# Mutating a minibinder against a DUF4314 protein

The target is a DUF4314 domain-containing protein from Eubacteriales.

Target sequence: MLKKLREDYPTGCRVELIQMFEEPRKDMVPGLTGEVMFVDDAGGIHVAWSNGSTLAAIHGIDVIRRID

Starting binder sequence: SEEEKVDKKLDFLIEQYRKGASKEEIREARDDLVDFIENIFEKYELSPEQKKIQEKIKVILLRIRHALQSPPPDEDLENLREVLLELIEELESN

Structure prediction before any mutation:
Amino acid sequence: MLKKLREDYPTGCRVELIQMFEEPRKDMVPGLTGEVMFVDDAGGIHVAWSNGSTLAAIHGIDVIRRID
Amino acid sequence: SEEEKVDKKLDFLIEQYRKGASKEEIREARDDLVDFIENIFEKYELSPEQKKIQEKIKVILLRIRHALQSPPPDEDLENLREVLLELIEELESN
């Protein structure tokens, strides 16, 4: 699972936020884009979002898609 | 109030992180916060509405855990703090 997640979301790929549950910031809305920085050992996909945030999209909870 | 106590523990965690405390010190502060919140859940048999709030709180705590694995912007931590405290207050009100 973790190996596949890192294969699906390599460092530098671009992603779009589809849904981030429990709205951690008001500007973390569907359509936001960013570049993946790394996937941590617990399934957090850390993204440099265009709004300046680096909040992780949590696998199994949040939904993102690749756009590159 | 439970929200005030959570706020103080969250302030301590953020302070430890910002001053560059060791990984172990940050982990201890995070565990103290999580343990306190889980004690709130254990005190009472939660209503269905309170269980929904509990699930939201668990997600926010998980976001904090992930955020502390890399240097987050201060705004990320402050927003997570605000959401967590609002959820604790909502839990106390129901």
């Amino acid at each position: 699972m973790l190996k596949k997640l890192r294969e699906d979301y390599p460092t530098g790929c671009r992603v779009e936020l589809i849904q981030m549950f429990e709205e951690p910031r008001k500007d973390m809305v569907p359509g936001l884009t960013g570049e993946v920085m790394f996937v941590d050992d617990a399934g957090g996909i850390h993204v440099a979002w265009s709004n300046g945030s680096t909040l992780a999209a949590i696998h199994g909870i949040d939904v993102i898609r690749r756009i590159d | 109030s439970e929200e005030e106590k959570v706020d103080k523990k969250l302030d301590f965690l953020i302070e430890q992180y910002r001053k560059g405390a060791s990984k172990e010190e940050i982990r201890e502060a995070r565990d103290d916060l999580v343990d306190f919140i889980e004690n709130i859940f254990e005190k009472y048999e939660l209503s269905p509405e309170q269980k929904k709030i509990q699930e939201k709180i668990k997600v926010i705590l998980l976001r904090i855990r992930h955020a502390l694995q890399s240097p987050p912007p201060d705004e990320d931590l402050e927003n997570l703090r605000e959401v967590l405290l609002e959820l604790i207050e909502e839990l106390e009100s129901n």

All structures and outcomes here came from computational prediction, and none was tested experimentally.

## Mutant 1

H66P, E75Y and D76S were predicted to destabilize the complex severely. In the starting binder, H66 on helix 3 hydrogen-bonded to target D40 and lay against target A42, G44 and I58. On helix 4, E75 and D76 both formed salt bridges with target R25. The mutant had no reliable binding pose, plausibly because proline disrupts helices and both acids were gone. The starting sequence remained the working design.

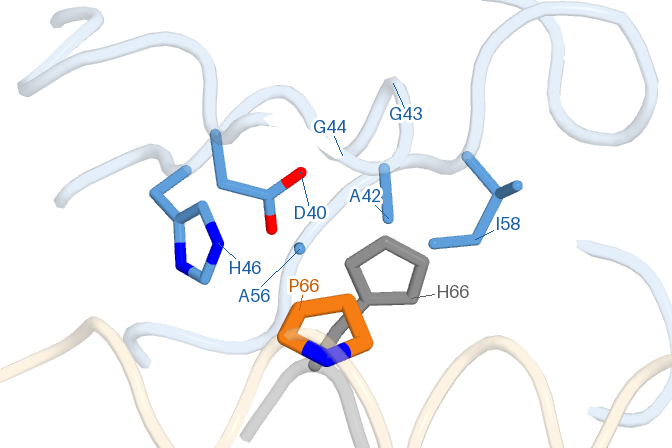
H66P near target D40, A42, G44 and I58, with the old side chain gray, the new one orange and target residues blue. The close-ups each come from a single predicted structure, whose polar contacts are dashed; only those that persist from model to model count as bonds in the text.

## Mutant 2

L62E with N79H left predicted binding about the same. On helix 3, glutamate only grazed target I58, where leucine had packed. On helix 4, histidine kept the contact with target R25 and added P24, which binder L80 also reached. Loss and gain may have cancelled, and neither mutation was kept.

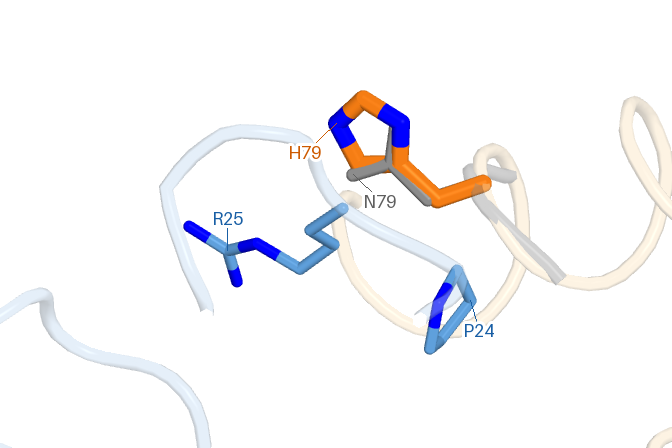
N79H beside target P24 and R25.

## Mutant 3

Combining I60V and E75L gave a much poorer predicted binder. Position 60 on helix 3 skimmed target E22 with either side chain, but uncharged L75 lost the salt bridge to target R25. Binder D74 paired with R25 instead, while binder R63 left target M20 and P24 and met E23. The substitute bridge apparently could not make up for these losses. The working design stood.

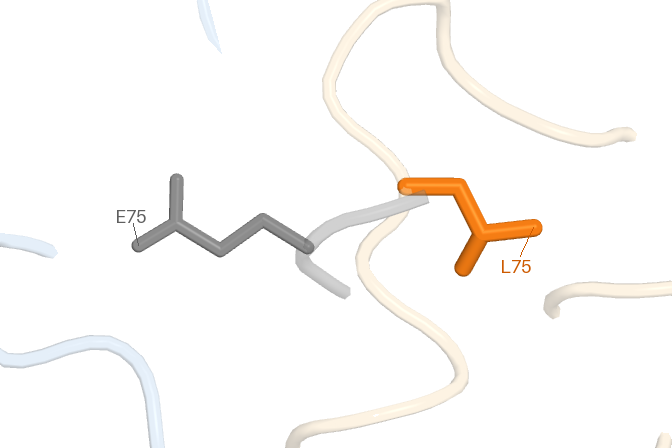
E75L, with the old binder laid onto the new pose and no target residue close enough to draw.

## Mutant 4

K8E and Y44R were expected to make little difference. Neither position, in helix 1 and a loop respectively, had a steady target contact before or after, which probably explains why even a charge reversal was tolerated. Both were left out.

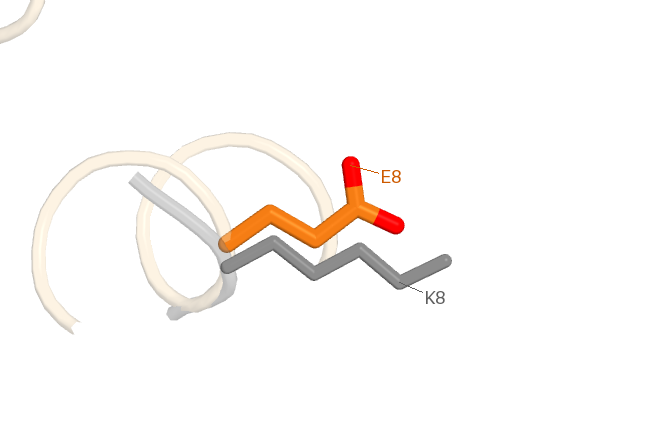
K8E, with no target residue near enough to show.

## Mutant 5

H66R, E75D and D76H were predicted to weaken binding greatly and were discarded. No dependable pose emerged. Arginine could in principle pair with target D40, but it may be too long for the site histidine occupied. Meanwhile, the binder's acids facing target R25 were shortened at 75 and removed at 76.

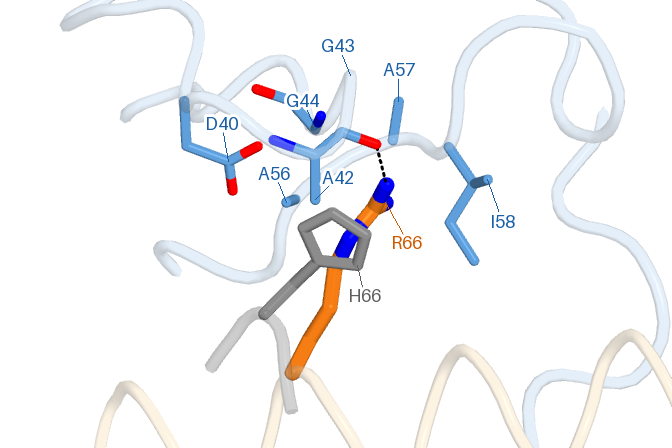
H66R among target D40, A42, G44 and I58.

## Mutant 6

R63Y, D76E and L80Q were expected to hurt badly, and the mutant could not be placed confidently on the target. Binder R63 on helix 3 had bridged to target D62, hydrogen-bonded to the backbone of F21 and rested on M20 and P24. Tyrosine cannot supply that charge. Glutamate lengthened the acid at 76, and glutamine put a polar group where leucine had met target L55. Any of these could have contributed, and none was retained.

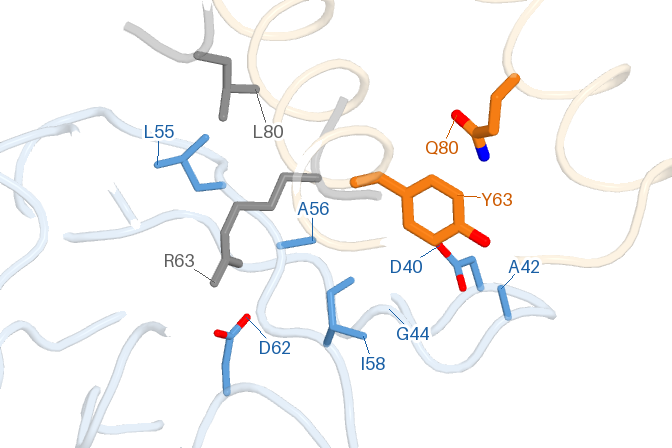
R63Y and L80Q with target L55, A56, I58 and D62.

## Mutant 7

With K56E, V59E and P71H, the complex was predicted to be far less stable, and its pose was uncertain. On helix 3, K56 had lain against target E22 and V59 had brushed target F21 and I61. The new glutamates may have brought repulsion to the first site and charge to a nonpolar patch at the second. Loop residue P71 had only skimmed target T54. The working design was unchanged.

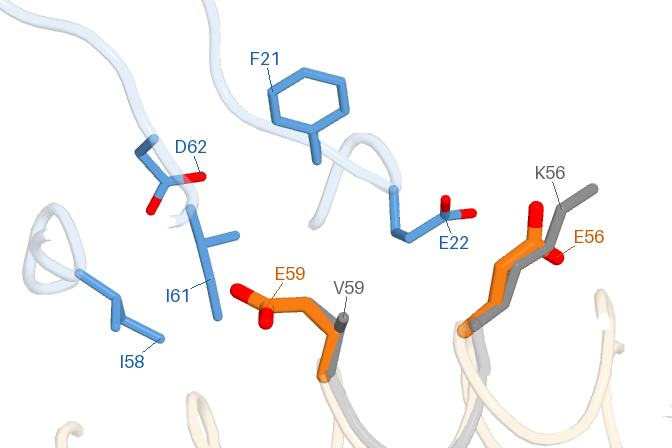
V59E and K56E near target F21, E22 and I61, with the mutant laid onto the earlier design's pose.

## Mutant 8

K5E, R65A and S70I neither strengthened nor weakened predicted binding appreciably. Binder position 5 had no steady target contact, and R65 on helix 3 gave up only a glancing one with target A42. Loop residue I70 met target F38 as serine had, while binder H66 lost touch with target G44. The extra nonpolar bulk brought no evident benefit, and the set was dropped.

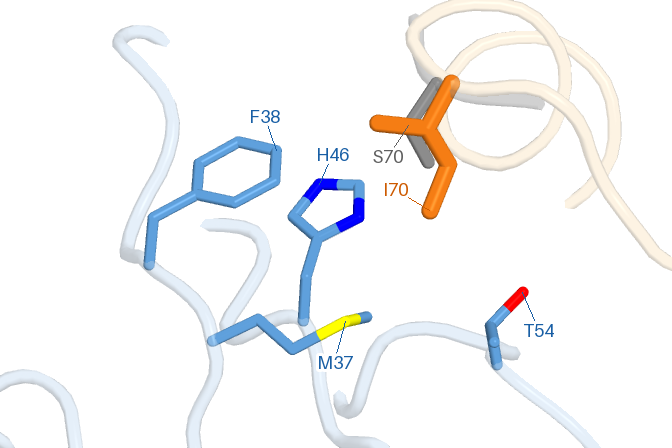
S70I next to target M37, F38, H46 and T54.

## Mutant 9

P48E, E55V and N79F produced a better predicted binder. On helix 3, E48 made no steady target contact, but V55 packed against target F21, giving that ring a nonpolar partner where glutamate had offered no contact. On helix 4, F79 covered target P24 as well as R25, and binder L80 also reached P24. Aromatic rings suit proline and arginine, although mutant 2 had gained the same P24 contacts without net benefit. No single mutation could be credited, and all three entered the working design.

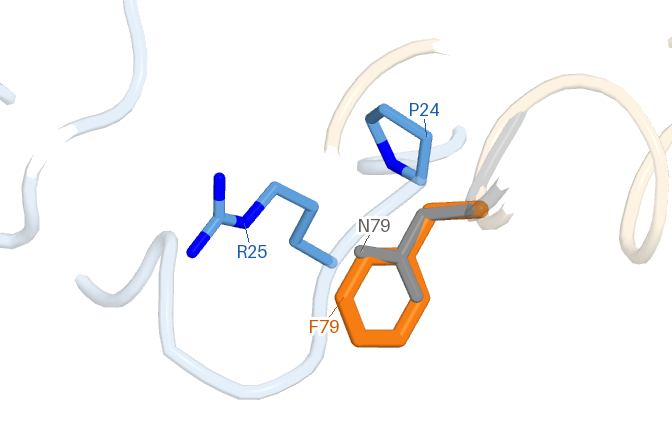
N79F alongside target P24 and R25.

## Mutant 10

P73L, F79R and L87V, all on helix 4, were predicted to weaken binding. Position 73 shifted from target T54 to S53, and V87 lost a faint contact with target E22. Binder R79 gave up target P24 and lay against R25 alone, where like charges may have been unfavorable. These mutations were set aside.

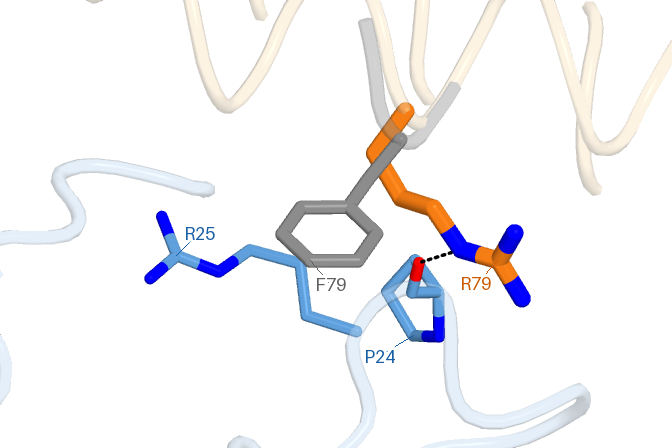
F79R with target P24 and R25.

## Mutant 11

A far poorer predicted binder resulted from R63Q, H66Y and S70V. Binder Q63 moved to target L55 and A56, abandoning the D62 salt bridge and the F21 backbone hydrogen bond. Y66 touched more of the target but traded its hydrogen bond to D40 for one to the A42 backbone. V70 added target M37, while binder L80 and V83 came off target P24. Broader contact apparently did not replace specific polar pairings, and nothing was carried forward.

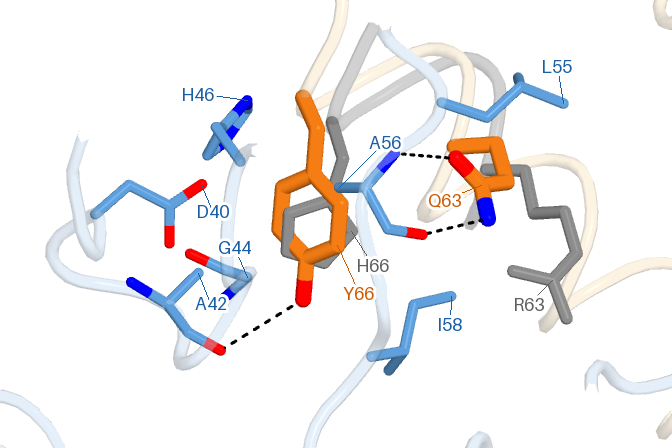
H66Y and R63Q near target D40, A42, H46, L55 and A56.

## Mutant 12

I60H, R63A and H66V were expected to hurt considerably and were not adopted. Binder I60 had by now been resting on target E22, but the mutant yielded no trustworthy pose. Alanine and valine side chains cannot hydrogen-bond, so losing the polar links to target D62, F21 and D40 was a likely cause.

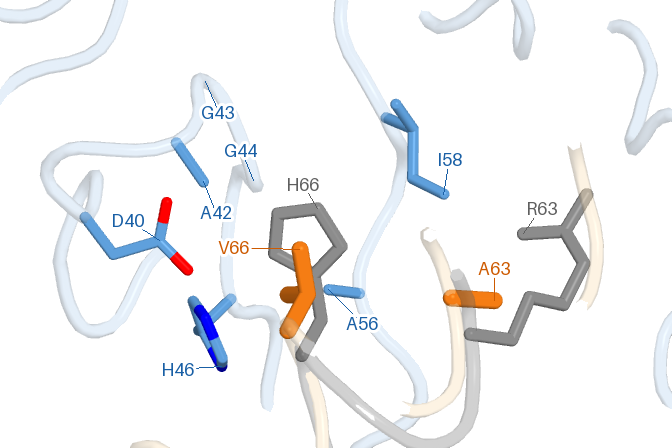
H66V and R63A by target D40, A42, G44 and I58.

## Mutant 13

V83A and N94Q were predicted to stabilize the complex, and both joined the working design. On helix 4, A83 touched target P24 as valine had, and the binder's terminal residue still had no steady target contact. Alanine favors helices and may have fitted more easily beside the proline, but the contacts did not explain the gain.

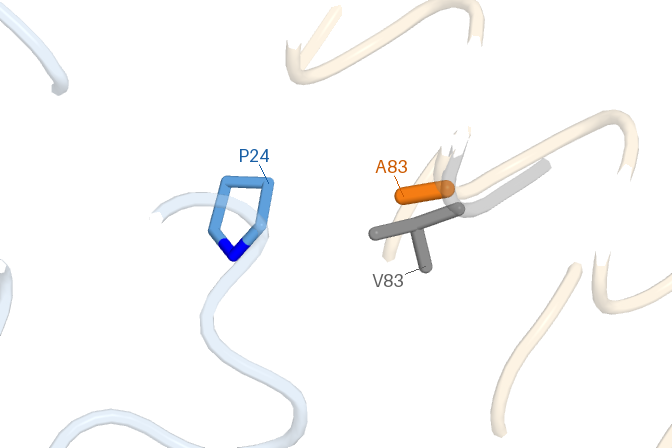
V83A facing target P24.

## Mutant 14

Together, I60R, F79W and L87H were expected to hurt. Binder R60 gained a salt bridge to target E23 and a hydrogen bond to the E22 backbone. W79 spanned target P24 and R25, whereas F79 had come to touch only R25. However, H87 loosened leucine's contact with target E22, binder L62 and R63 both left target I58, and R63 also left P24. The larger side chains may have displaced useful packing, so the working design stayed as it was.

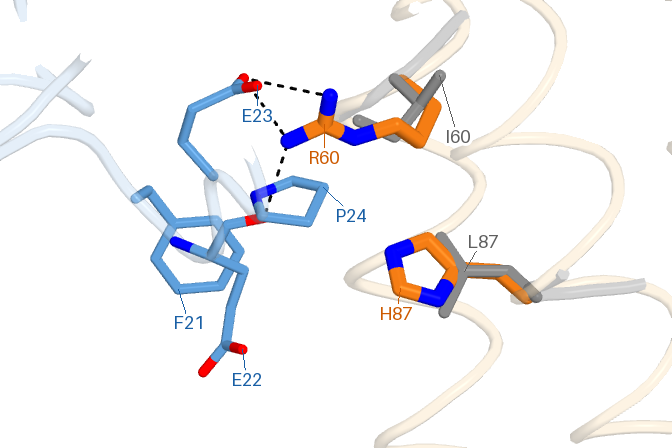
I60R and L87H near target F21, E22, E23 and P24.

## Mutant 15

I37V, L46A and P72N were predicted to strengthen binding. Binder positions 37, in helix 2, and 46, in a loop, made no steady target contact. In the loop before helix 4, P72 had only grazed target T54, whereas N72 made a backbone hydrogen bond to it. Unlike proline, asparagine has a backbone NH and allows more flexibility.

Binder S70 and D76 also gained hydrogen bonds to target T54, and D76 gained one to the L55 backbone. In exchange, binder Q69 lost its hydrogen bond to target D40, S70 left target F38 and P73 left T54. The rearranged loop was a plausible source of the gain, though P72N was not tried alone. This mutant became the working design.

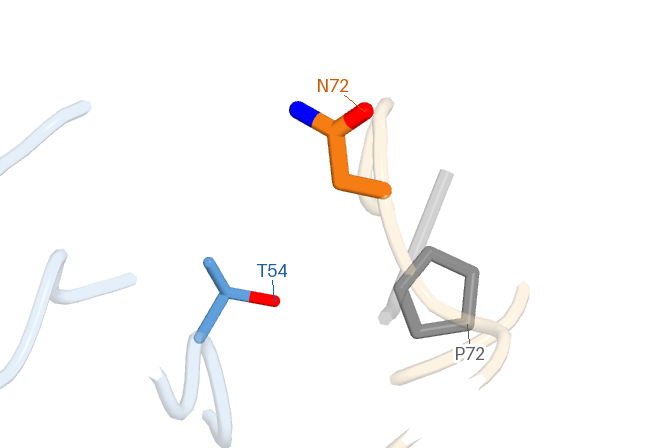
P72N beside target T54.

## Mutant 16

K56R, E75I and D76N were predicted to destabilize the complex markedly. Binder R56 added a salt bridge to target E22, but I75 and N76 both lost theirs to target R25. Although similar to aspartate in shape, N76 kept only a hydrogen bond to target T54 and contact with L55. This suggested that charge mattered here as well as shape. None was kept.

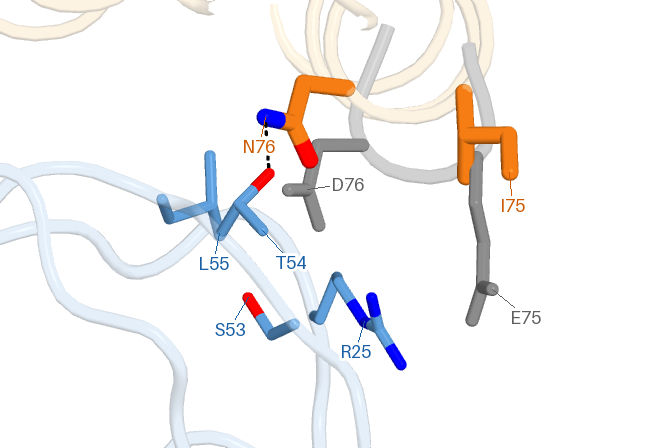
D76N and E75I with target R25, S53, T54 and L55.

## Mutant 17

Predicted binding weakened sharply with V59M, D76T and F79Y, which were rejected. Binder M59 extended from target F21 to E22 and I61, and Y79 added target P24. Yet T76 hardly reached target T54 and L55, losing aspartate's hydrogen bonds and salt bridge. Binder E75 also parted from target R25. The collapse of this polar network probably outweighed the added packing.

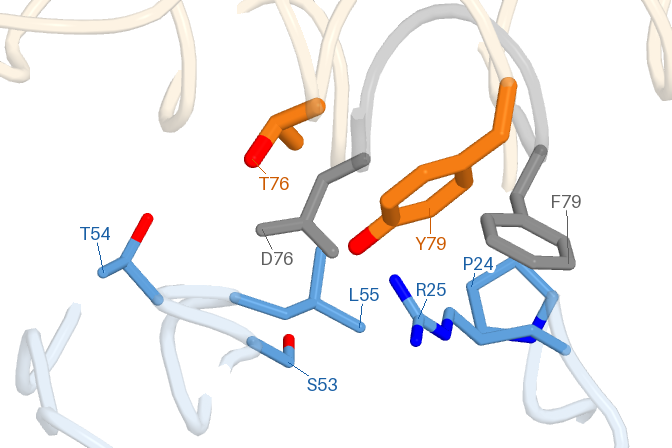
D76T and F79Y near target P24, R25, S53, T54 and L55.

## Mutant 18

K56E, L62V and S70D made a poorer predicted binder. Binder V62 still touched target I58, and D70 preserved the hydrogen bond to target T54. The clearest change was that binder E56 placed a negative charge beside target E22, making repulsion a reasonable explanation. The working design was retained.

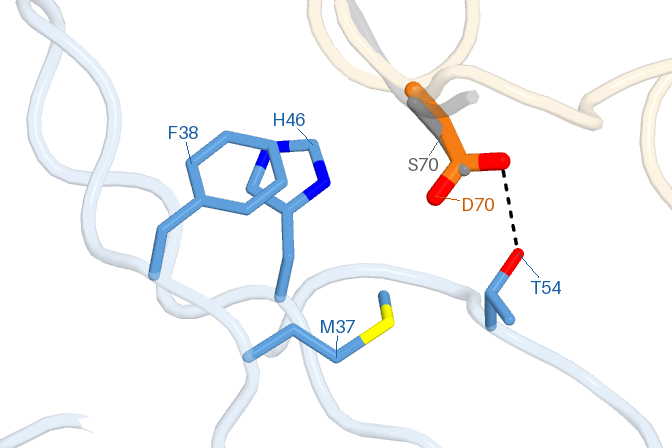
S70D among target M37, F38, H46 and T54.

## Mutant 19

E75Q and F79V were expected to hurt substantially and were not taken up. Binder V79 touched target P24 and R25, but neutral Q75 lost its salt bridge to R25 and merely brushed target G52. Binder D76 lost its bridge too, and S70 its hydrogen bond to target T54. As in mutant 17, the two acids appeared to depend on each other.

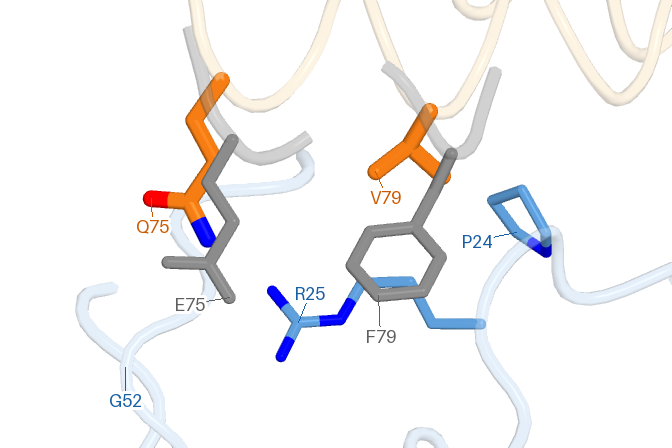
F79V and E75Q near target P24, R25 and G52.

## The resulting design

Mutant 15 was the best overall and a far better predicted binder than the start, with a confidently modelled interface. It carried I37V, L46A, P48E, E55V, P72N, N79F, V83A and N94Q.

Final binder sequence: SEEEKVDKKLDFLIEQYRKGASKEEIREARDDLVDFVENIFEKYEASEEQKKIQVKIKVILLRIRHALQSPNPDEDLEFLREALLELIEELESQ

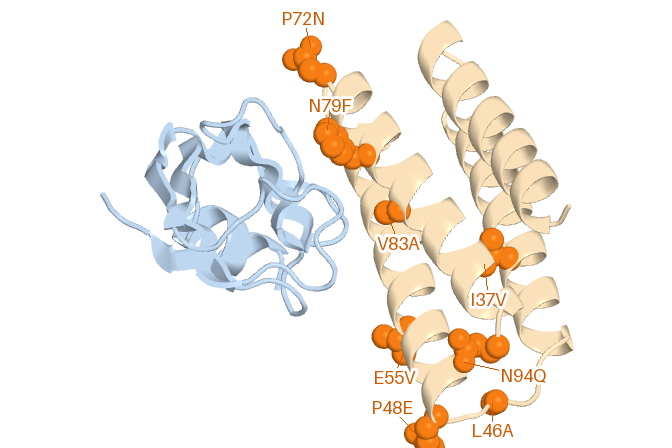
The final complex, with the target pale blue, the binder pale orange and side chains that differ from the start as orange spheres.

## What the target wants

The predictions favored four original binder residues. R63 supplied a long, positive side chain for target D62 and the F21 backbone, and H66 a compact polar ring for target D40 and the surface around A42, G44 and I58. E75 and D76 supplied negative charge for target R25, with D76 also hydrogen-bonding along target S53 to L55. Every mutant that altered any of these was a much poorer predicted binder, though each carried other mutations too.

Around that core, the favored binder had valines at 55 and 59 against target F21, L62 against target I58, F79 against target R25, and L80 and a small A83 against target P24. Its loop residues S70 and N72 hydrogen-bonded to target T54.

The predictions argued against an acid at binder position 56 near target E22, probably against arginine at 79 near target R25, and above all against trading the core salt bridges and hydrogen bonds for extra contact elsewhere.